# Mutating a nanobody against invasion protein IalB

The target is invasion protein IalB from Bradyrhizobium.

Target sequence: MMRENNAGGYMRANQVSVLAMMLFAGTVCAHAKDERQIVGSWIVSNNEDRFGKGGTFVAAVLDQNGGTALAVRCIEKDLSIAVIDSSQDPKPLKVGTAYVVKMRTDKEPIMTTAGKAIGDRLIQFDTQADMVRTIRKGRETAIRLENDNGVSRTLIFPTKGNMKALARVADECNLD

Starting nanobody, numbered sequentially along the chain: EVQLVESGGGLVQAGGSLRLSCVASGISVRNAFMAWYRQPPGNERDWVATILGDRINYADSVKGRFTVSRDNAKNTLYLQMNSLEPEDTATYYCWDILEDIWGQGTLVTVSS

Folding the sequences together gives this model.
């Protein structure tokens, strides 16, 4: 994996000697760049780890209203689901706030887990592989977040393109 | 590393227009997952708009008056603000959601 410094480009001056001798390799392995890609409803950001720790693979999708994102991540082989709230709270989240998370993809059974605020706008779920497998197979995922005061909100995520968008997460975090 | 620099703020009369710019580096705005926020004086930051690729969503308070666009060659995200009202007075920020990086902000003042 080469360090990426130029969007859309395949070559930089310092890479020419190796790449030129790999002449005519075309589109092969030297192309793992830190570029973001749109896949259906998802934005995908895949960053290989050249030192073998497992890299960072993220796919994110906006809710119907456009102010909140659902992210599915494989970071150094650790699978997680998080909600990133870009719109709703005029105040930052208090780190450590606990949530009950209910998830329903299409007409599948409701799955329940815990969540915790781990940043000003980030709520991370206690994530099981079956949650991600379920998201991958569906067309729409609803997330309900309920804090310990009983206040709740429901977010609806249309997930067109999810099989392809989550392929690297599934592969790198061993979901298949 | 992602860096964002806003510009284009200033003083404008009510009913007027301004275009704000957010110049990005470290990411391409072609595949942006970014937002515009604003912070009125003495208040919390309010969401204005979010862009994910070609999808753009607006807060109800700005729909029909504000438009997000981009120039891929300049790697710049724009916020075109029309029919400005004094309530639009704020410091405007762009935000890269995936990296959690904010620009420094640009002040817009709308006089009556």
């Amino acid at each position: 994996m080469m360090r990426e410094n130029n969007a859309g480009g395949y070559m930089r001056a310092n890479q020419v000697s190796v790449l030129a001798m790999m002449l005519f390799a075309g589109t092969v392995c030297a192309h793992a760049k830190d570029e973001r890609q749109i896949v259906g409803s998802w934005i995908v950001s895949n960053n290989e780890d050249r030192f073998g720790k497992g890299g960072t693979f993220v796919a994110a999708v906006l809710d119907q209203n456009g102010g909140t994102a659902l992210a599915v991540r494989c970071i150094e082989k650790d699978l997680s689901i998080a909600v990133i709230d870009s719109s709703q709270d005029p105040k930052p989240l208090k780190v450590g706030t606990a949530y009950v998370v209910k998830m329903r993809t299409d007409k599948e059974p409701i799955m329940t887990t815990a969540g915790k605020a781990i940043g000003d706008r980030l709520i991370q779920f206690d994530t099981q592989a079956d949650m991600v497998r379920t998201i991958r197979k569906g067309r729409e995922t609803a997330i309900r977040l309920e804090n310990d005061n009983g206040v709740s909100r429901t977010l609806i995520f249309p997930t067109k393109g999810n099989m392809k968008a989550l392929a690297r997460v599934a592969d790198e975090c061993n979901l298949d | 590393e992602v860096q964002l620099v806003e510009s284009g703020g200033g003083l404008v009369q009510a009913g007027g227009s301004l275009r704000l710019s957010c110049v990005a580096s470290g990411i391409s705005v072609r595949n942006a997952f970014m937002a515009w926020y604003r912070q009125p004086p003495g208040n919390e930051r309010d969401w204005v708009a979010t862009i994910l690729g070609d999808r753009i969503n607006y807060a109800d308070s700005v729909k029909g008056r504000f438009t997000v666009s981009r120039d891929n060659a300049k790697n710049t995200l724009y916020l075109q603000m029309n029919s400005l009202e004094p309530e639009d007075t704020a410091t405007y920020y762009c935000w890269d959601i995936l990296e959690d990086i904010w620009g420094q902000g640009t002040l817009v003042t709308v006089s009556s």

All structures and binding effects here are model predictions, and experiments might show otherwise.

## 1. N31V

With N31V in CDR1, predicted binding stays about where it was. The binder's Asn31 hydrogen-bonds to the backbone of target Arg36 and packs against Arg36 and Ile38. Valine has no polar side-chain group and keeps only the Arg36 packing, which suggests that the hydrogen bond is worth little. The starting design remains the incumbent, the best design so far.

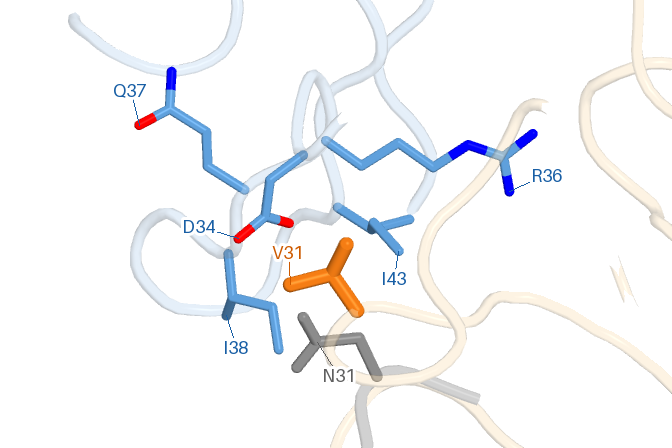
N31V near target Arg36 and Ile38, with the old side chain gray, the new one orange and target residues blue. These views use one predicted model apiece and draw its polar contacts as dashes; only those that persist from model to model count as bonds in the text.

## 2. F33L and N57F

When F33L in CDR1 and N57F in CDR2 are introduced together, the modelled complex is far tighter. Phe33 lies against target Ile43, Ala60, Leu62 and Ala69, and the smaller leucine retains Ile43 and Leu62. Asn57 touches only target Gly66, whereas phenylalanine also reaches Leu62 and Asn65. The ring may extend the nonpolar cover over Leu62, but neither mutation can be credited separately. This mutant becomes the incumbent.

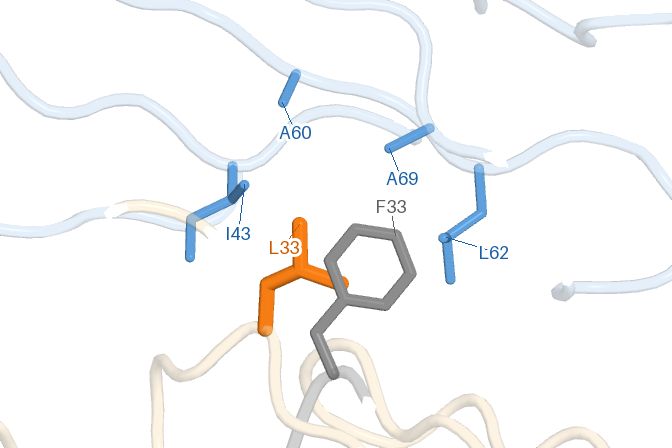
F33L beside target Ile43, Ala60, Leu62 and Ala69.

## 3. A32S

For A32S in CDR1, the predicted outcome is a gain of affinity. Alanine and serine both merely graze target Ile43, and the binder's Asn31 loses its hydrogen bond to the Arg36 backbone. These contacts do not explain the gain. Ser32 is carried forward in the new incumbent.

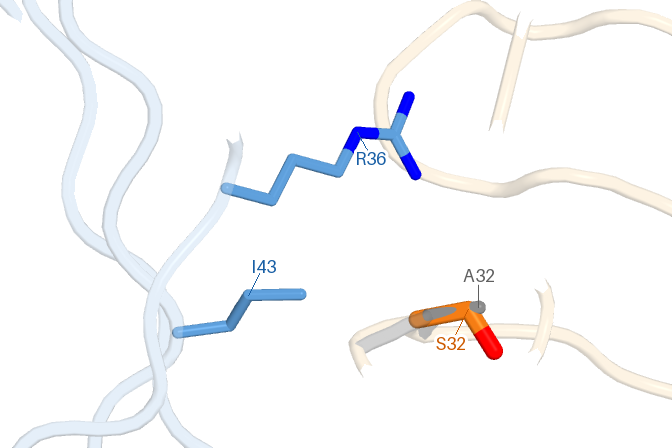
A32S near target Arg36 and Ile43, with the old binder laid onto the new pose.

## 4. E99F

Introducing E99F into CDR3 sharply lowers predicted affinity. Glu99 forms a salt bridge with target Arg36, packs against Phe24 and shares a backbone hydrogen bond with Ala20. Phenylalanine only rests against Arg36, and the pose shifts, although the binder's Asn31 regains its hydrogen bond. Replacing a charged partner of arginine with a bulky, neutral ring probably contributes to the loss. Glu99 stays.

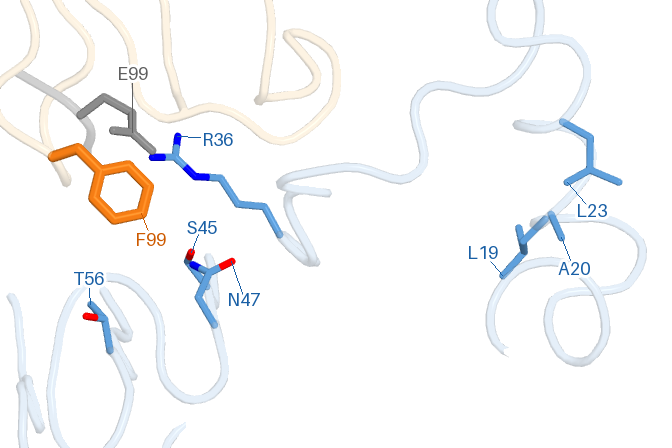
E99F with target residues including Ala20, Leu23 and Arg36.

## 5. N31Y

The N31Y mutant appears in the model to be a far weaker binder. In the incumbent, Asn31 packs only against target Arg36. Tyrosine reaches Gln37 and Ile38 as well, but the pose shifts and the binder's framework Trp47 loses contact with target Ser86. Since valine is tolerated here, the likely problem is size: a large ring can add local contacts while displacing the rest of the binder. The incumbent stands.

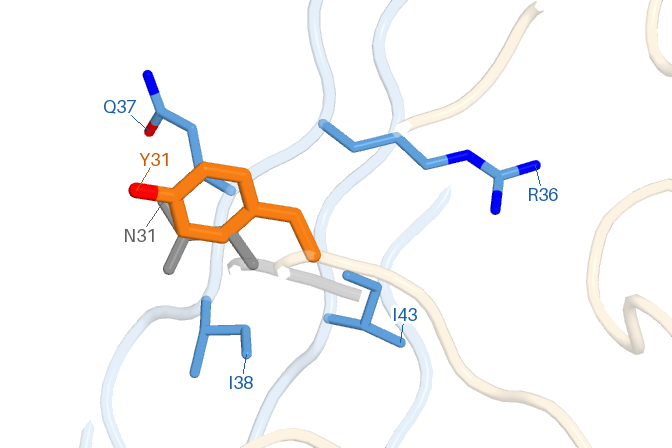
N31Y beside target Arg36, Gln37, Ile38 and Ile43.

## 6. G26L

With G26L in CDR1, computed binding is essentially unchanged. Neither glycine nor leucine makes lasting contact with the target, so the added nonpolar surface seems to have nothing to bury against. Elsewhere, the binder's Asn31 recovers its hydrogen bond while Trp47 leaves target Ser86. The mutation is not kept.

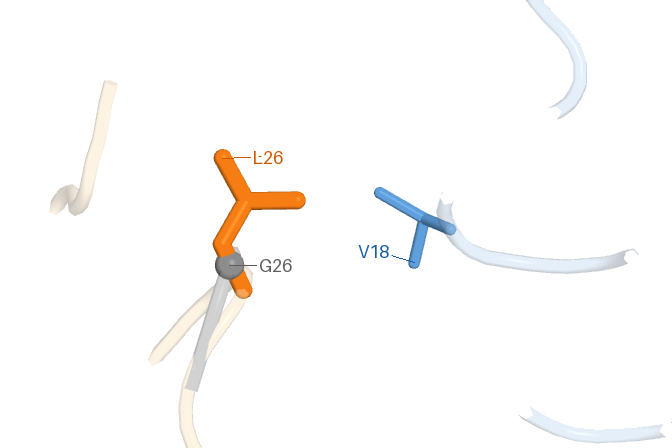
G26L with target Val18.

## 7. L33Q and D96N

When L33Q in CDR1 and D96N in CDR3 are combined, the predicted complex is far weaker. In the incumbent, Leu33 packs against target Ile43 and Leu62, and Asp96 forms a salt bridge with Arg36. The mutant cannot be placed reliably, so its contacts are unknown. Glutamine brings a polar amide to a hydrophobic patch, and asparagine removes a charge facing arginine. Either or both could be responsible, and neither is kept.

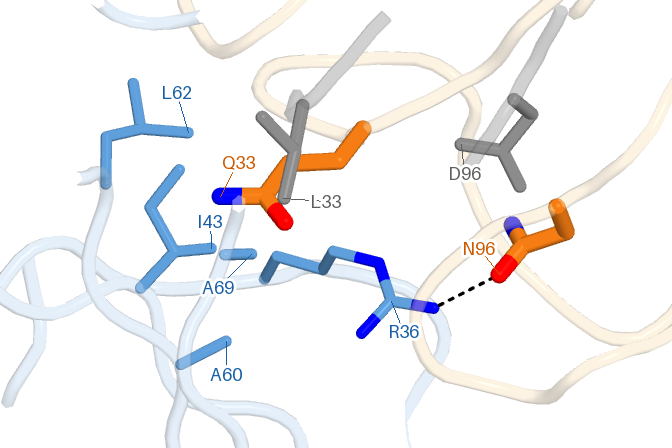
L33Q and D96N with target Arg36, Ile43, Ala60, Leu62 and Ala69.

## 8. I27N

For I27N in CDR1, the prediction is a loss of affinity. Both side chains only brush target Arg36. The binder's Asn31 and Arg55 gain hydrogen bonds to the backbones of target Arg36 and Ser41, respectively, while its framework Tyr37 loses one to the backbone of Ser87. The contacts offer no clear explanation, though isoleucine may help shape the loop. Ile27 is retained.

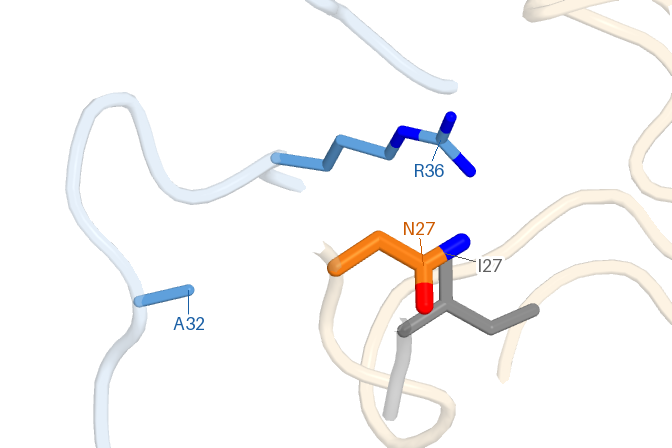
I27N near target Ala32 and Arg36.

## 9. L98I

Introducing L98I into CDR3 lowers the expected affinity. Leu98 packs against target Leu23, Arg36 and Ile43. Isoleucine keeps Arg36 but trades the other partners for Val58. The two side chains are isomers of similar hydrophobicity, so shape is the likely cause: isoleucine branches closer to the backbone and seems to fit this surface less well. Leu98 stays.

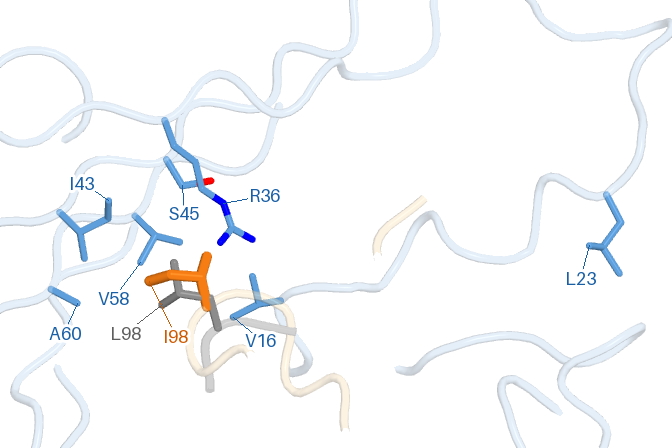
L98I among target Leu23, Arg36, Ile43 and Val58.

## 10. F57W

The F57W mutant, modelled with the target, looks like a much weaker binder. Tryptophan in this CDR2 position meets the same target residues as phenylalanine, Leu62, Asn65 and Gly66, and the binder's Asn31 regains its hydrogen bond. However, the pose shifts, suggesting that the larger indole fits only by moving the binder. Phe57 is retained.

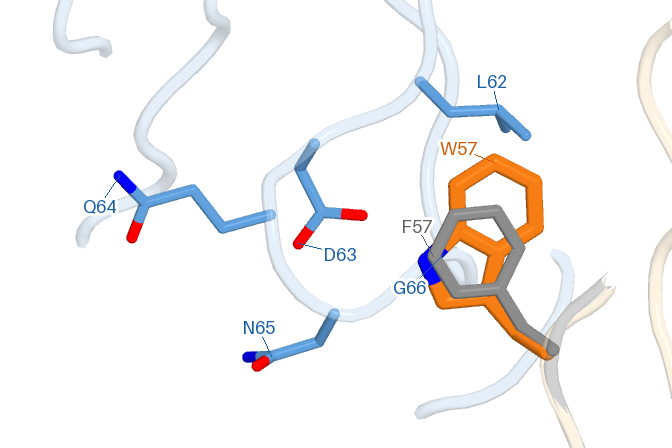
F57W beside target Leu62, Asn65 and Gly66, with the old binder laid onto the new pose.

## 11. L98Y

With L98Y in CDR3, predicted binding gets far worse. Leucine's packing against target Leu23, Arg36 and Ile43 gives way to a complex with no dependable binding geometry. Tyrosine is longer, flatter and more polar. Taken with L98I, this suggests a site that selects for leucine's particular shape. The incumbent is unchanged.

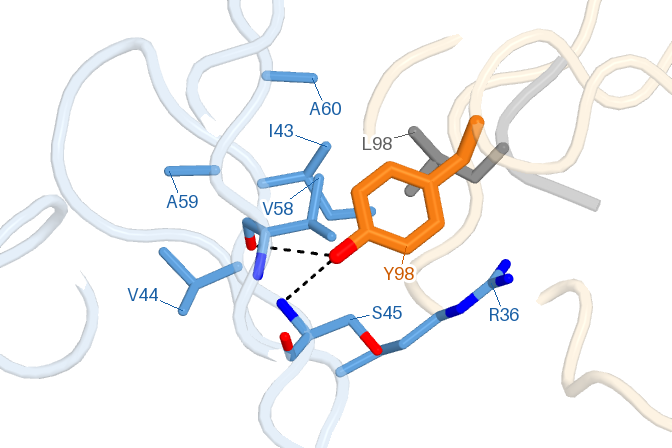
L98Y with target residues including Arg36, Ile43, Val58 and Ala60.

## 12. S28D

When S28D is introduced into CDR1, the computed complex is tighter. Neither serine nor aspartate touches the target consistently. The only new feature is that the binder's Glu99 lies close to target Asp34, a like-charge pairing that would normally be unfavorable. The contacts leave the gain unexplained, though an effect on loop conformation or long-range electrostatics is possible. This mutant becomes the incumbent.

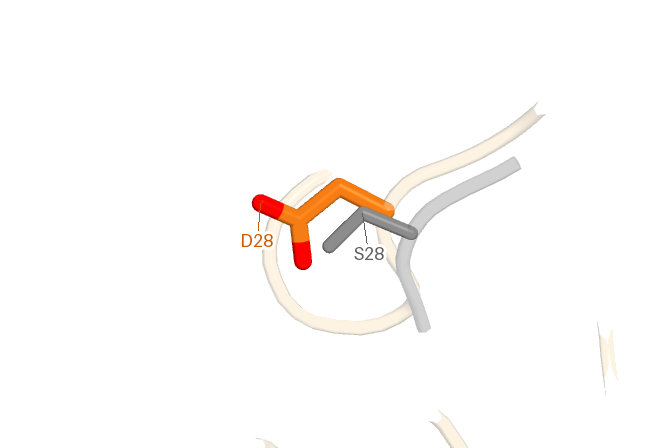
S28D, with no target residue close enough to be drawn.

## 13. N31V

For N31V, now on the incumbent carrying Asp28, the predicted outcome is little change in affinity. Asparagine and valine both pack against target Arg36, and the binder's Tyr37 gains a hydrogen bond to target Ser86. As in the starting design, this CDR1 position seems to accept a compact side chain, polar or not. Asn31 stays.

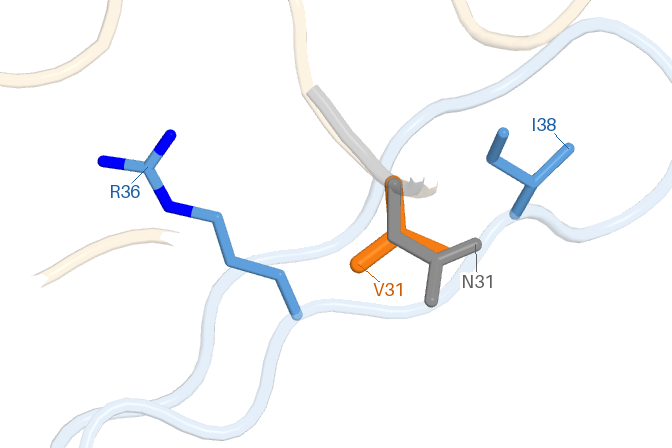
N31V near target Arg36 and Ile38, with the old binder laid onto the new pose.

## 14. R55N

Introducing R55N into CDR2 leaves predicted affinity about the same. Arg55 hydrogen-bonds to the backbone of target Ser41, while the shorter asparagine makes no persistent contact. The bond probably contributes little, as is common when water can take its place. The mutation is not carried forward.

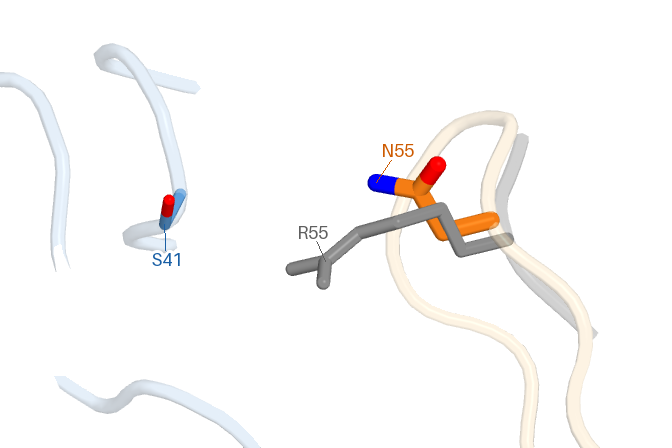
R55N near target Ser41.

## 15. L52P

The L52P mutant is predicted to bind far more weakly. Leu52, in CDR2, spans target Ile38, Ile43 and Leu62, whereas the proline version yields no trustworthy pose. Proline has less reach, lacks a backbone NH and restricts the chain, so it may both uncover the hydrophobic patch and distort the loop. Leu52 is retained.

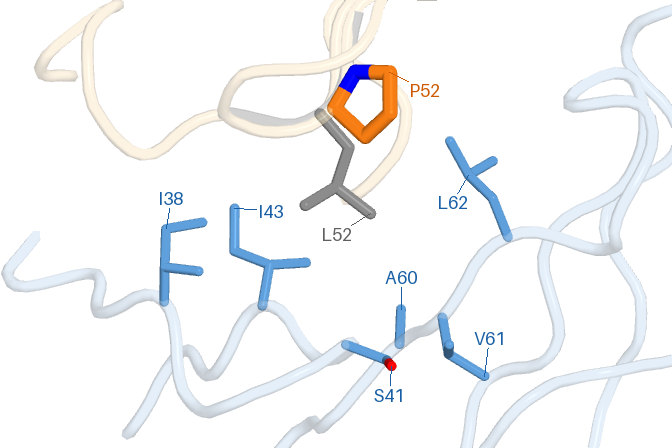
L52P near target Ile38, Ile43 and Leu62, with the mutant laid onto the earlier design's pose.

## What the target wants

The best design is mutant 12, which carries S28D, A32S, F33L and N57F. It has a confidently modelled interface and is predicted to bind far better than the starting nanobody.

Final sequence: EVQLVESGGGLVQAGGSLRLSCVASGIDVRNSLMAWYRQPPGNERDWVATILGDRIFYADSVKGRFTVSRDNAKNTLYLQMNSLEPEDTATYYCWDILEDIWGQGTLVTVSS

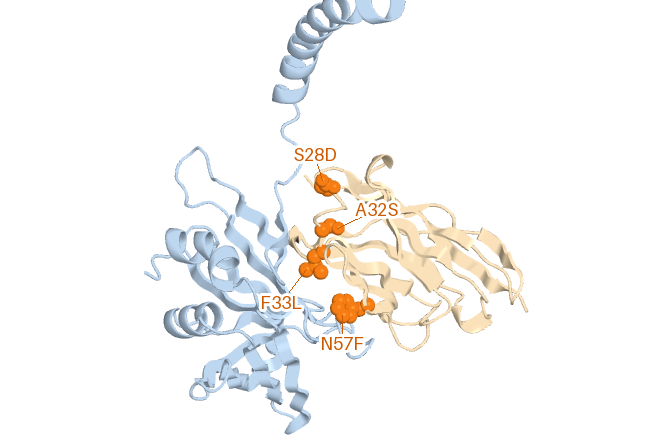
The final complex, with the target pale blue, the binder pale orange and side chains that differ from the start as orange spheres.

The predictions favor well-fitted nonpolar side chains over the target's strand residues Ile38, Ile43 and Leu62. The binder supplies these through Leu33, Leu52, Phe57 and Leu98. Beside target Arg36, they favor keeping the acidic CDR3 residues: Asp96 makes the final salt bridge, though it is never mutated alone, and Glu99 is much preferred to phenylalanine. Ser32 and Asp28 help, and Ile27 is worth keeping, for reasons the contacts do not reveal.

The binder's Tyr37, Trp47, Trp95 and Ile97 cover the target's stretch from Ile84 to Ser87, but their preferences are untested. Positions 26, 31 and 55 tolerate leucine, valine and asparagine, respectively, and the backbone hydrogen bonds made by Asn31 and Arg55 appear dispensable.

The predictions argue against larger rings at positions 31, 57, 98 and 99, isoleucine at 98, proline at 52, and making position 33 polar while neutralizing Asp96. On this surface they favor a close fit that preserves the pose over added bulk.